The starting design was a 67-residue minibinder against 3-hydroxyacyl-ACP dehydratase from Desulfuromonadia.

Target sequence: MGAAAMTTDLTLPMPARLLIPHRPPMQLVERLLSYADQAGEVEALFPADSLLAAADGTLDGVALVELLAQGYAVIKGYDDLLQGKEISKGYLVGLRKLRLTGTARTGERLLVRIRTVGSFEGFAVAEGEVERDGAVVASGTLKLWIVGDAAGEAA

Starting sequence: MTLIVILRINLKDPDSWADVIYKDPENDDLIKRPRGLLFKSDGTLTSLEKIQDGDDITYILTFEEPN

Modelled complex:
Amino acid sequence: MGAAAMTTDLTLPMPARLLIPHRPPMQLVERLLSYADQAGEVEALFPADSLLAAADGTLDGVALVELLAQGYAVIKGYDDLLQGKEISKGYLVGLRKLRLTGTARTGERLLVRIRTVGSFEGFAVAEGEVERDGAVVASGTLKLWIVGDAAGEAA
Amino acid sequence: MTLIVILRINLKDPDSWADVIYKDPENDDLIKRPRGLLFKSDGTLTSLEKIQDGDDITYILTFEEPN
Repeated sequence: MGAAAMTTDLTLPMPARLLIPHRPPMQLVERLLSYADQAGEVEALFPADSLLAAADGTLDGVALVELLAQGYAVIKGYDDLLQGKEISKGYLVGLRKLRLTGTARTGERLLVRIRTVGSFEGFAVAEGEVERDGAVVASGTLKLWIVGDAAGEAA
Repeated sequence: MTLIVILRINLKDPDSWADVIYKDPENDDLIKRPRGLLFKSDGTLTSLEKIQDGDDITYILTFEEPN
């Protein structure tokens, strides 16, 4: 029971800072709340003075894209640790099916639902949504390049 | 170090892939094979420019990265 579950401190929920390299003010995700089958839920919060928001505090659509990307980074980092790997570096390299269906503001707690839907040779494709009070305000599909070995194709 | 990230999207054609372009202004080249940014970056966003031309929106984000 307890002692046999002496894992690598991967009990959820856990701080996102342990799963991604981002730090304030660019760290926009706070906690990984749940994870299963390459999908997860990530809590997010923008600070009041974010450059990704308008003067009235309304988040720009690109802010919600960044949230989706950081949400993926969180679940990828968690998956890396589950597999005994070091946290990977990676990049958002593509975006499609971006839908901005609502608004959100700095200071509001947001939920990122994100899932990996495919991977091939260092690339991953993920689908995600950003929710505010249970309503989807943004969704999209991301293509990400996971930097592992740059030998053949990177460079 | 300063890094520029460019994202161009079309609001009327969401099904096409929009590329994310990374540029290092000190090397003055487009970084078509990006290194360590957006979802696994420890850089700080220092400016956001949004240019809309009809249905096309271009975002230009400038990051200051630790040396």

The binder's second strand paired with a target strand, with backbone hydrogen bonds from Ala18 and Val20 to target Leu95 and Val93. Binder Trp17 lay across the target's sheet, a long binder loop ran past target Tyr91 and His22, and the last two binder strands met target Leu52, Asp60 and Val62. All structures, and all judgements of whether binding rose, fell or held, were computed rather than measured.

Each design was made from, and compared with, the best so far, termed the reference. Only replacements that improved on it were carried forward.

## Design 1: D42E and G43A

In the long loop, Asp42 had no stable target contact and Gly43 grazed target Met26. For D42E with G43A, predicted binding was steady. Glu42 and Ala43 behaved like their predecessors, suggesting that both positions were peripheral.

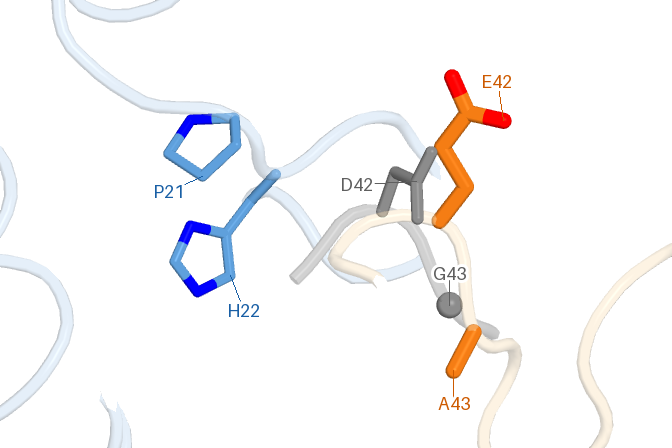
D42E and G43A near target Pro21 and His22, with old side chains gray, new ones orange and target residues blue. The close-ups each come from a single predicted structure, whose polar contacts are dashed; the text goes by what most predictions agree on, which may be fewer bonds.

## Design 2: L48P and Y59Q

Binder Leu48 rested against target Leu52 and Val62, while binder Tyr59 touched Val62 and hydrogen-bonded to target Asp60. With L48P and Y59Q present, the binder's hold was predicted to loosen greatly. No reliable pose emerged. Proline may have disrupted the third strand, or glutamine sacrificed aromatic packing on the fourth.

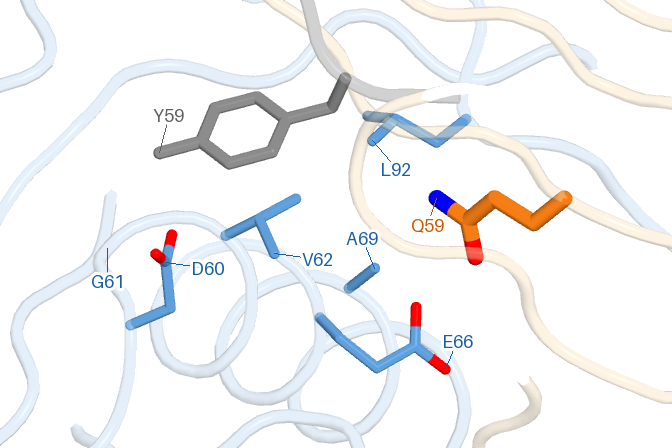
Y59Q, superimposed on the reference pose, near target Asp60, Val62 and Glu66.

## Design 3: W17Y and R35F

Binder Trp17 covered target Gly94 to Arg96 and Thr141 to Lys143, and loop residue Arg35 leaned on target Tyr91. The design with W17Y and R35F roughly matched the reference in predicted binding. Phe35 still met target Tyr91, but Tyr17 retained only target Arg96, so the contacts did not explain the tolerance.

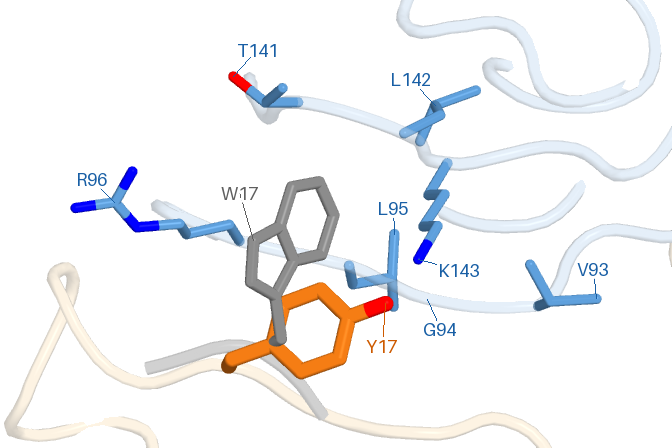
W17Y beside target Gly94, Arg96 and Lys143.

## Design 4: L7K and L61F

Leu7, on the binder's first strand, contacted target Leu95, and Leu61, on the fourth, brushed target Leu52. Given L7K and L61F, expected binding was diminished. The complex could not be placed with confidence. Either a charge in a nonpolar contact or added bulk at position 61 could have been responsible.

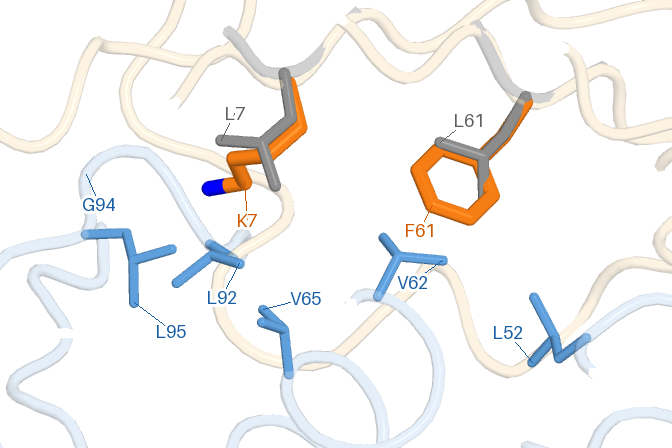
L7K and L61F, superimposed on the reference pose, with target Leu52, Val62 and Leu95.

## Design 5: S41Q

Binder loop residue Ser41 formed a backbone hydrogen bond to target His22. S41Q was computed to be binding-neutral. Gln41 only skimmed target Pro21 and His22, implying that the bond had contributed little.

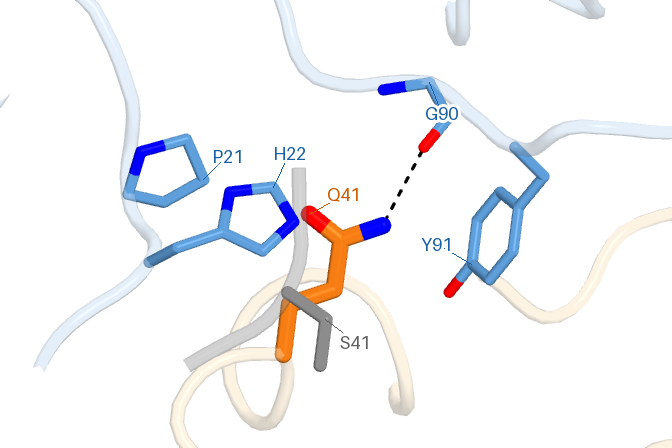
S41Q near target Pro21, His22 and Tyr91.

## Design 6: S41N

A shorter amide replaced the same serine beside target His22. For S41N, modelled binding was essentially unchanged. Asn41 also gave up the bond for a light touch, again suggesting a permissive site.

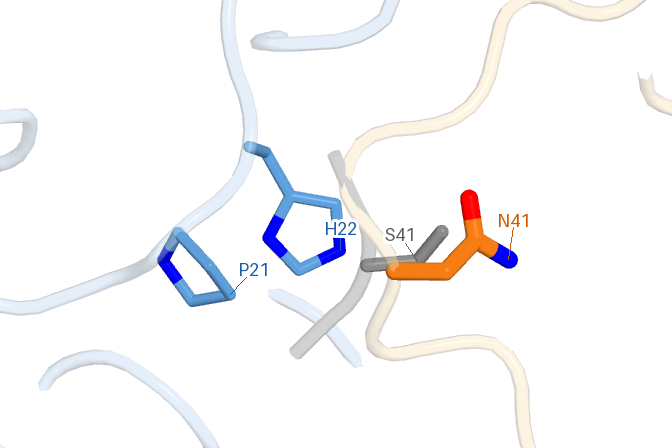
S41N beside target Pro21 and His22.

## Design 7: P14I and K40A

In the binder's loops, Pro14 met target Lys97 through packing and a backbone hydrogen bond, and Lys40 lay against target Pro21 and Lys89. With P14I and K40A present, the predicted hold tightened, and this design became the reference.

Ile14 kept the proline's contacts and reached target Arg99, while binder Asp15 gained a salt bridge to target Lys97. Ala40 made no lasting contact, and nearby binder Leu37 and Phe39 also disengaged. Better packing, the salt bridge or removal of a positive charge near target Lys89 may have helped, but neither replacement was tested alone.

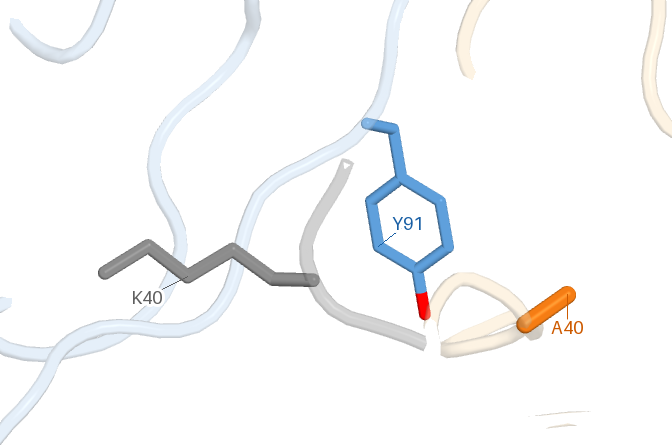
K40A near target Tyr91, with the earlier binder superimposed on the new pose.

## Design 8: S16I and D42H

Binder loop residue Ser16 grazed target Leu95 and Arg96, and binder Asp42 now rested on target Pro21. S16I with D42H performed about as well as the reference in the predictions. Ile16 remained marginal and His42 lost the contact, so neither site appeared important.

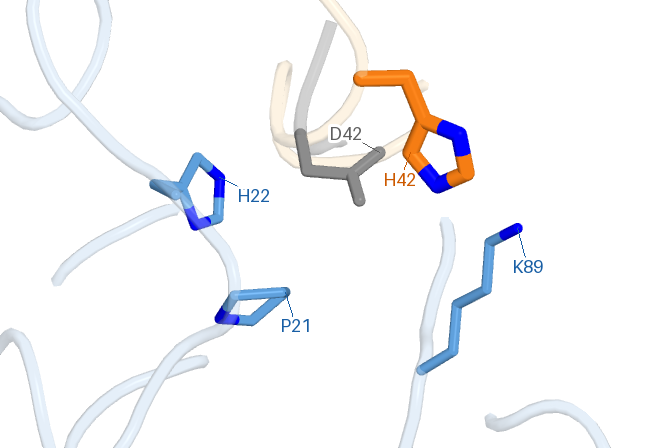
D42H near target Pro21, His22 and Lys89.

## Design 9: L37W and I57V

Neither Leu37, in the binder's long loop, nor Ile57, on its fourth strand, consistently touched the target. Given L37W and I57V, expected binding was unaltered, probably because the new side chains were equally unengaged.

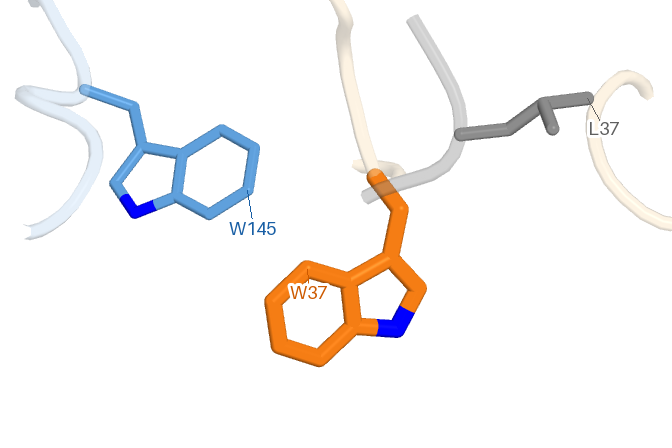
L37W near target Trp145, with the earlier binder superimposed on the new pose.

## Design 10: V20F and F63E

Val20, on the binder's pairing strand, sat against target Leu92 and Val93, while binder Phe63 brushed target Met26. V20F with F63E was a predicted loss for binding. Phe20 added target Gly94, but Glu63 made no stable contact and binder Leu7 left target Leu95. Crowding at the strand junction or a charge facing methionine could explain the loss.

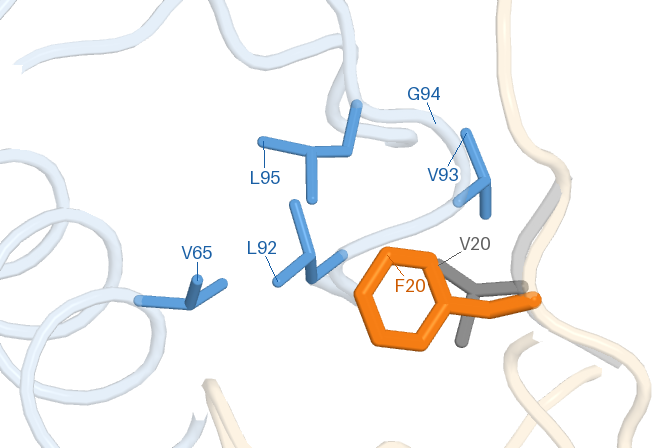
V20F against target Leu92, Val93 and Gly94.

## Design 11: D15A

Binder loop residue Asp15 formed the salt bridge with target Lys97. For D15A, predicted binding was far lower. Ala15 merely grazed target Arg96, and the backbone bond from binder Val20 to target Val93 disappeared. Gains elsewhere did not compensate, suggesting that the charge pair anchored the loop and adjoining strand.

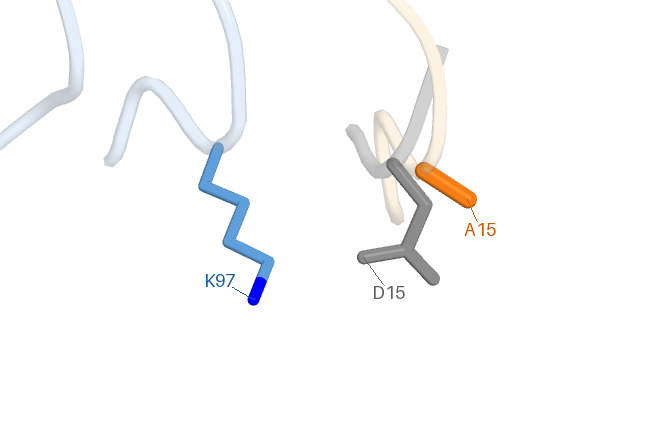
D15A opposite target Lys97.

## Design 12: L48F

Leu48, on the binder's third strand, contacted target Leu52 and Val62. With L48F present, the binder was predicted to keep its hold. Phe48 retained both partners and added target Asp60, so this patch apparently accepted a larger hydrophobic group without rewarding it.

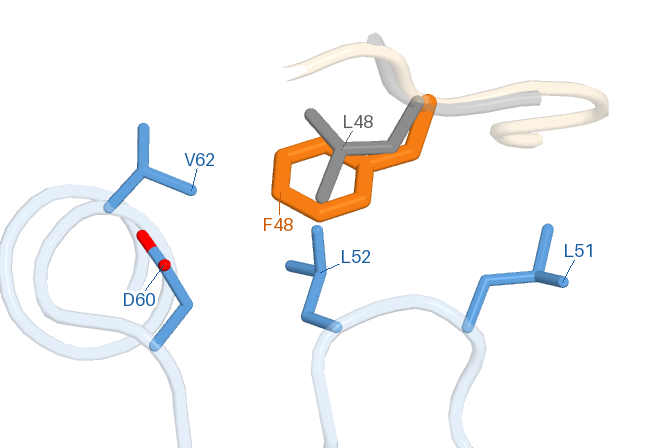
L48F among target Leu52, Asp60 and Val62.

## Design 13: I14T and D19A

Binder Ile14 touched target Lys97 and Arg99, and Asp19, on the binder's second strand, skimmed target Val93. I14T with D19A stood about level with the reference in computed binding. Thr14 lost target Arg99 but kept the packing and backbone bond with Lys97, suggesting that the arginine contact was dispensable.

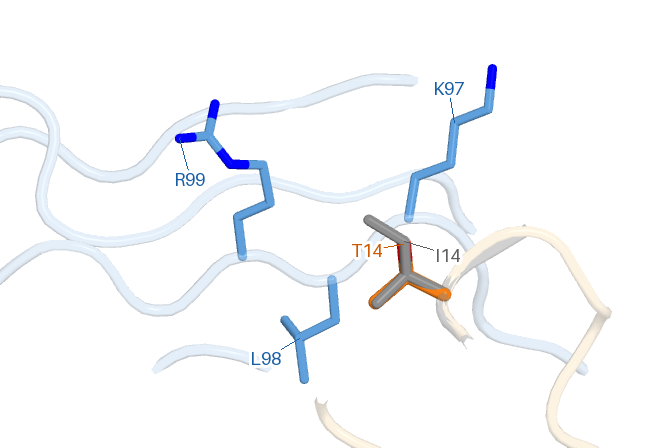
I14T beside target Lys97, Leu98 and Arg99.

## Design 14: F39I

Binder Phe39, well packed in the starting design, had no persistent target contact in the reference. Given F39I, binding was expected to stay about the same. Ile39 reached target Leu92, apparently too modest a contact to matter.

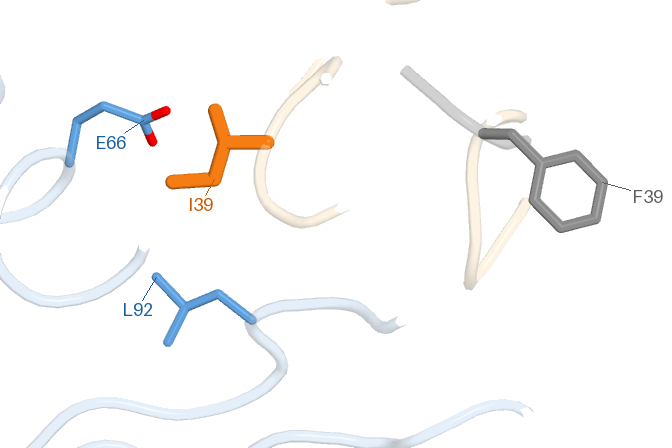
F39I near target Glu66 and Leu92, with the earlier binder superimposed on the new pose.

## Design 15: R33I and L61W

Binder loop residue Arg33 lacked a stable target partner, and Leu61 lightly touched target Leu52. R33I with L61W was a large predicted loss. Ile33 stayed unengaged, while Trp61 pressed against target Val62 and Glu66, and binder Leu48 lost target Leu52 and Val62. The indole may have displaced that packing, although its effect was not isolated.

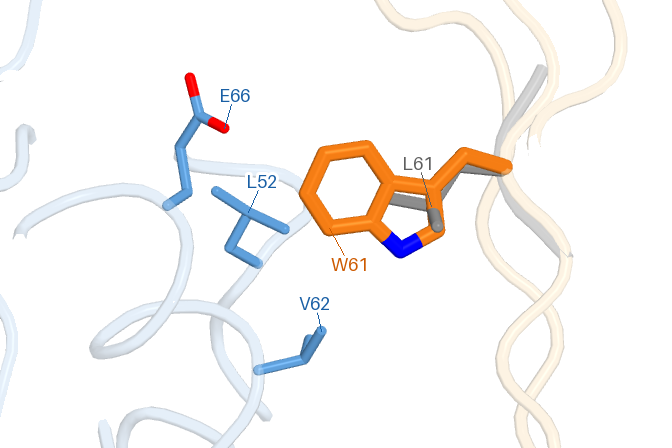
L61W among target Leu52, Val62 and Glu66.

## Design 16: W17L

Binder Trp17 still spanned the target strands bearing Gly94 and Lys143. For W17L, modelled binding fell sharply. Leu17 touched only target Gly94 and Arg96, and binder Val20 lost its backbone bond to target Val93. Since tyrosine had been tolerated alongside R35F despite sparse contacts, a flat aromatic ring may have been what mattered.

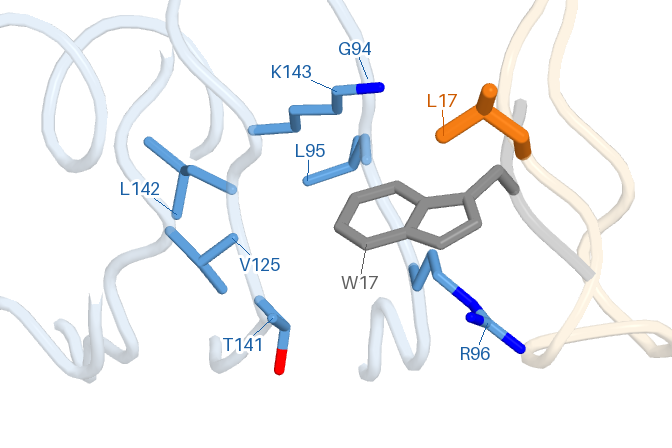
W17L over target Gly94, Arg96, Thr141 and Lys143.

## Design 17: L38G

Leu38, in the binder's long loop, leaned on target Tyr91. With L38G present, the predicted hold tightened greatly, and this design became the reference.

Gly38 only brushed target Glu66, Ala69 and Leu92, but the surrounding loop settled differently. Binder Arg33 gained a backbone hydrogen bond to target Tyr91, and binder Pro34 met target Lys89 and Val147. Glycine's small size and backbone freedom probably let its neighbours fit more closely.

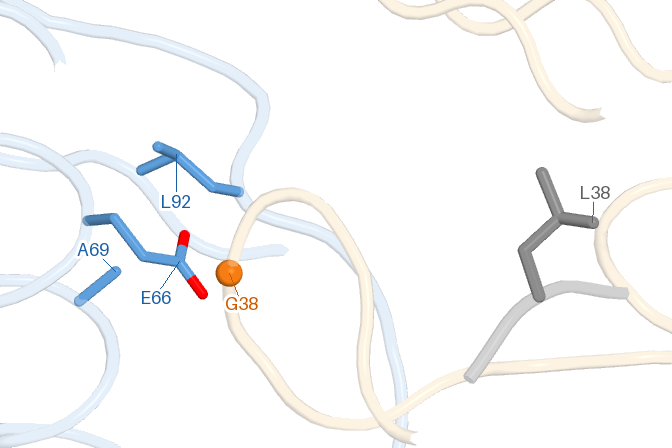
L38G near target Glu66, Ala69 and Leu92, with the earlier binder superimposed on the new pose.

## The resulting interface

Design 17, carrying P14I, K40A and L38G, was the best overall. Its interface was modelled confidently, and its predicted binding far exceeded that of the starting design.

Final sequence: MTLIVILRINLKDIDSWADVIYKDPENDDLIKRPRGLGFASDGTLTSLEKIQDGDDITYILTFEEPN

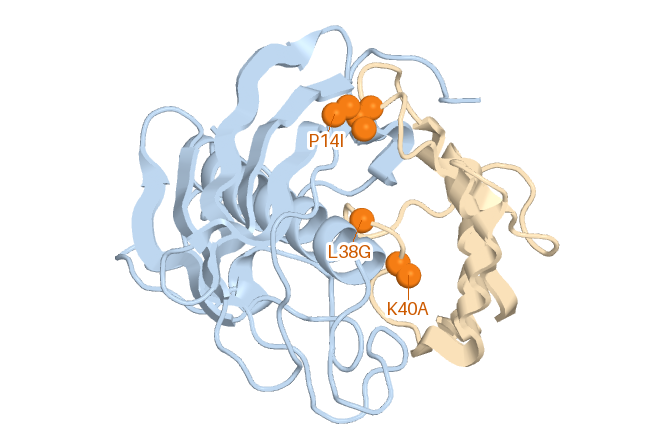
The final complex, with the target pale blue, the binder pale orange and side chains differing from the start as orange spheres.

The predictions favored a binder strand paired with target Val93 and Leu95, supported by an acidic residue at binder position 15 facing target Lys97 and an aromatic ring at binder position 17. They favored glycine at 38, with which binder Leu37 lay against target Tyr72 and Ala73, and binder Phe39 against target Val62, Val65 and Leu92. Binder Ile14 and Ala40 were favored as a pair. The target patch of Leu52, Asp60 and Val62 suited leucine or phenylalanine at binder position 48, alongside Tyr59, while binder positions 41 and 42 tolerated varied polar residues.

The predictions most clearly disfavored alanine at 15 and leucine at 17. Aromatic bulk at 20 or 61, charge at 7 or 63, isoleucine at 33, proline at 48 and glutamine at 59 also warranted caution, although each was seen only within a losing pair.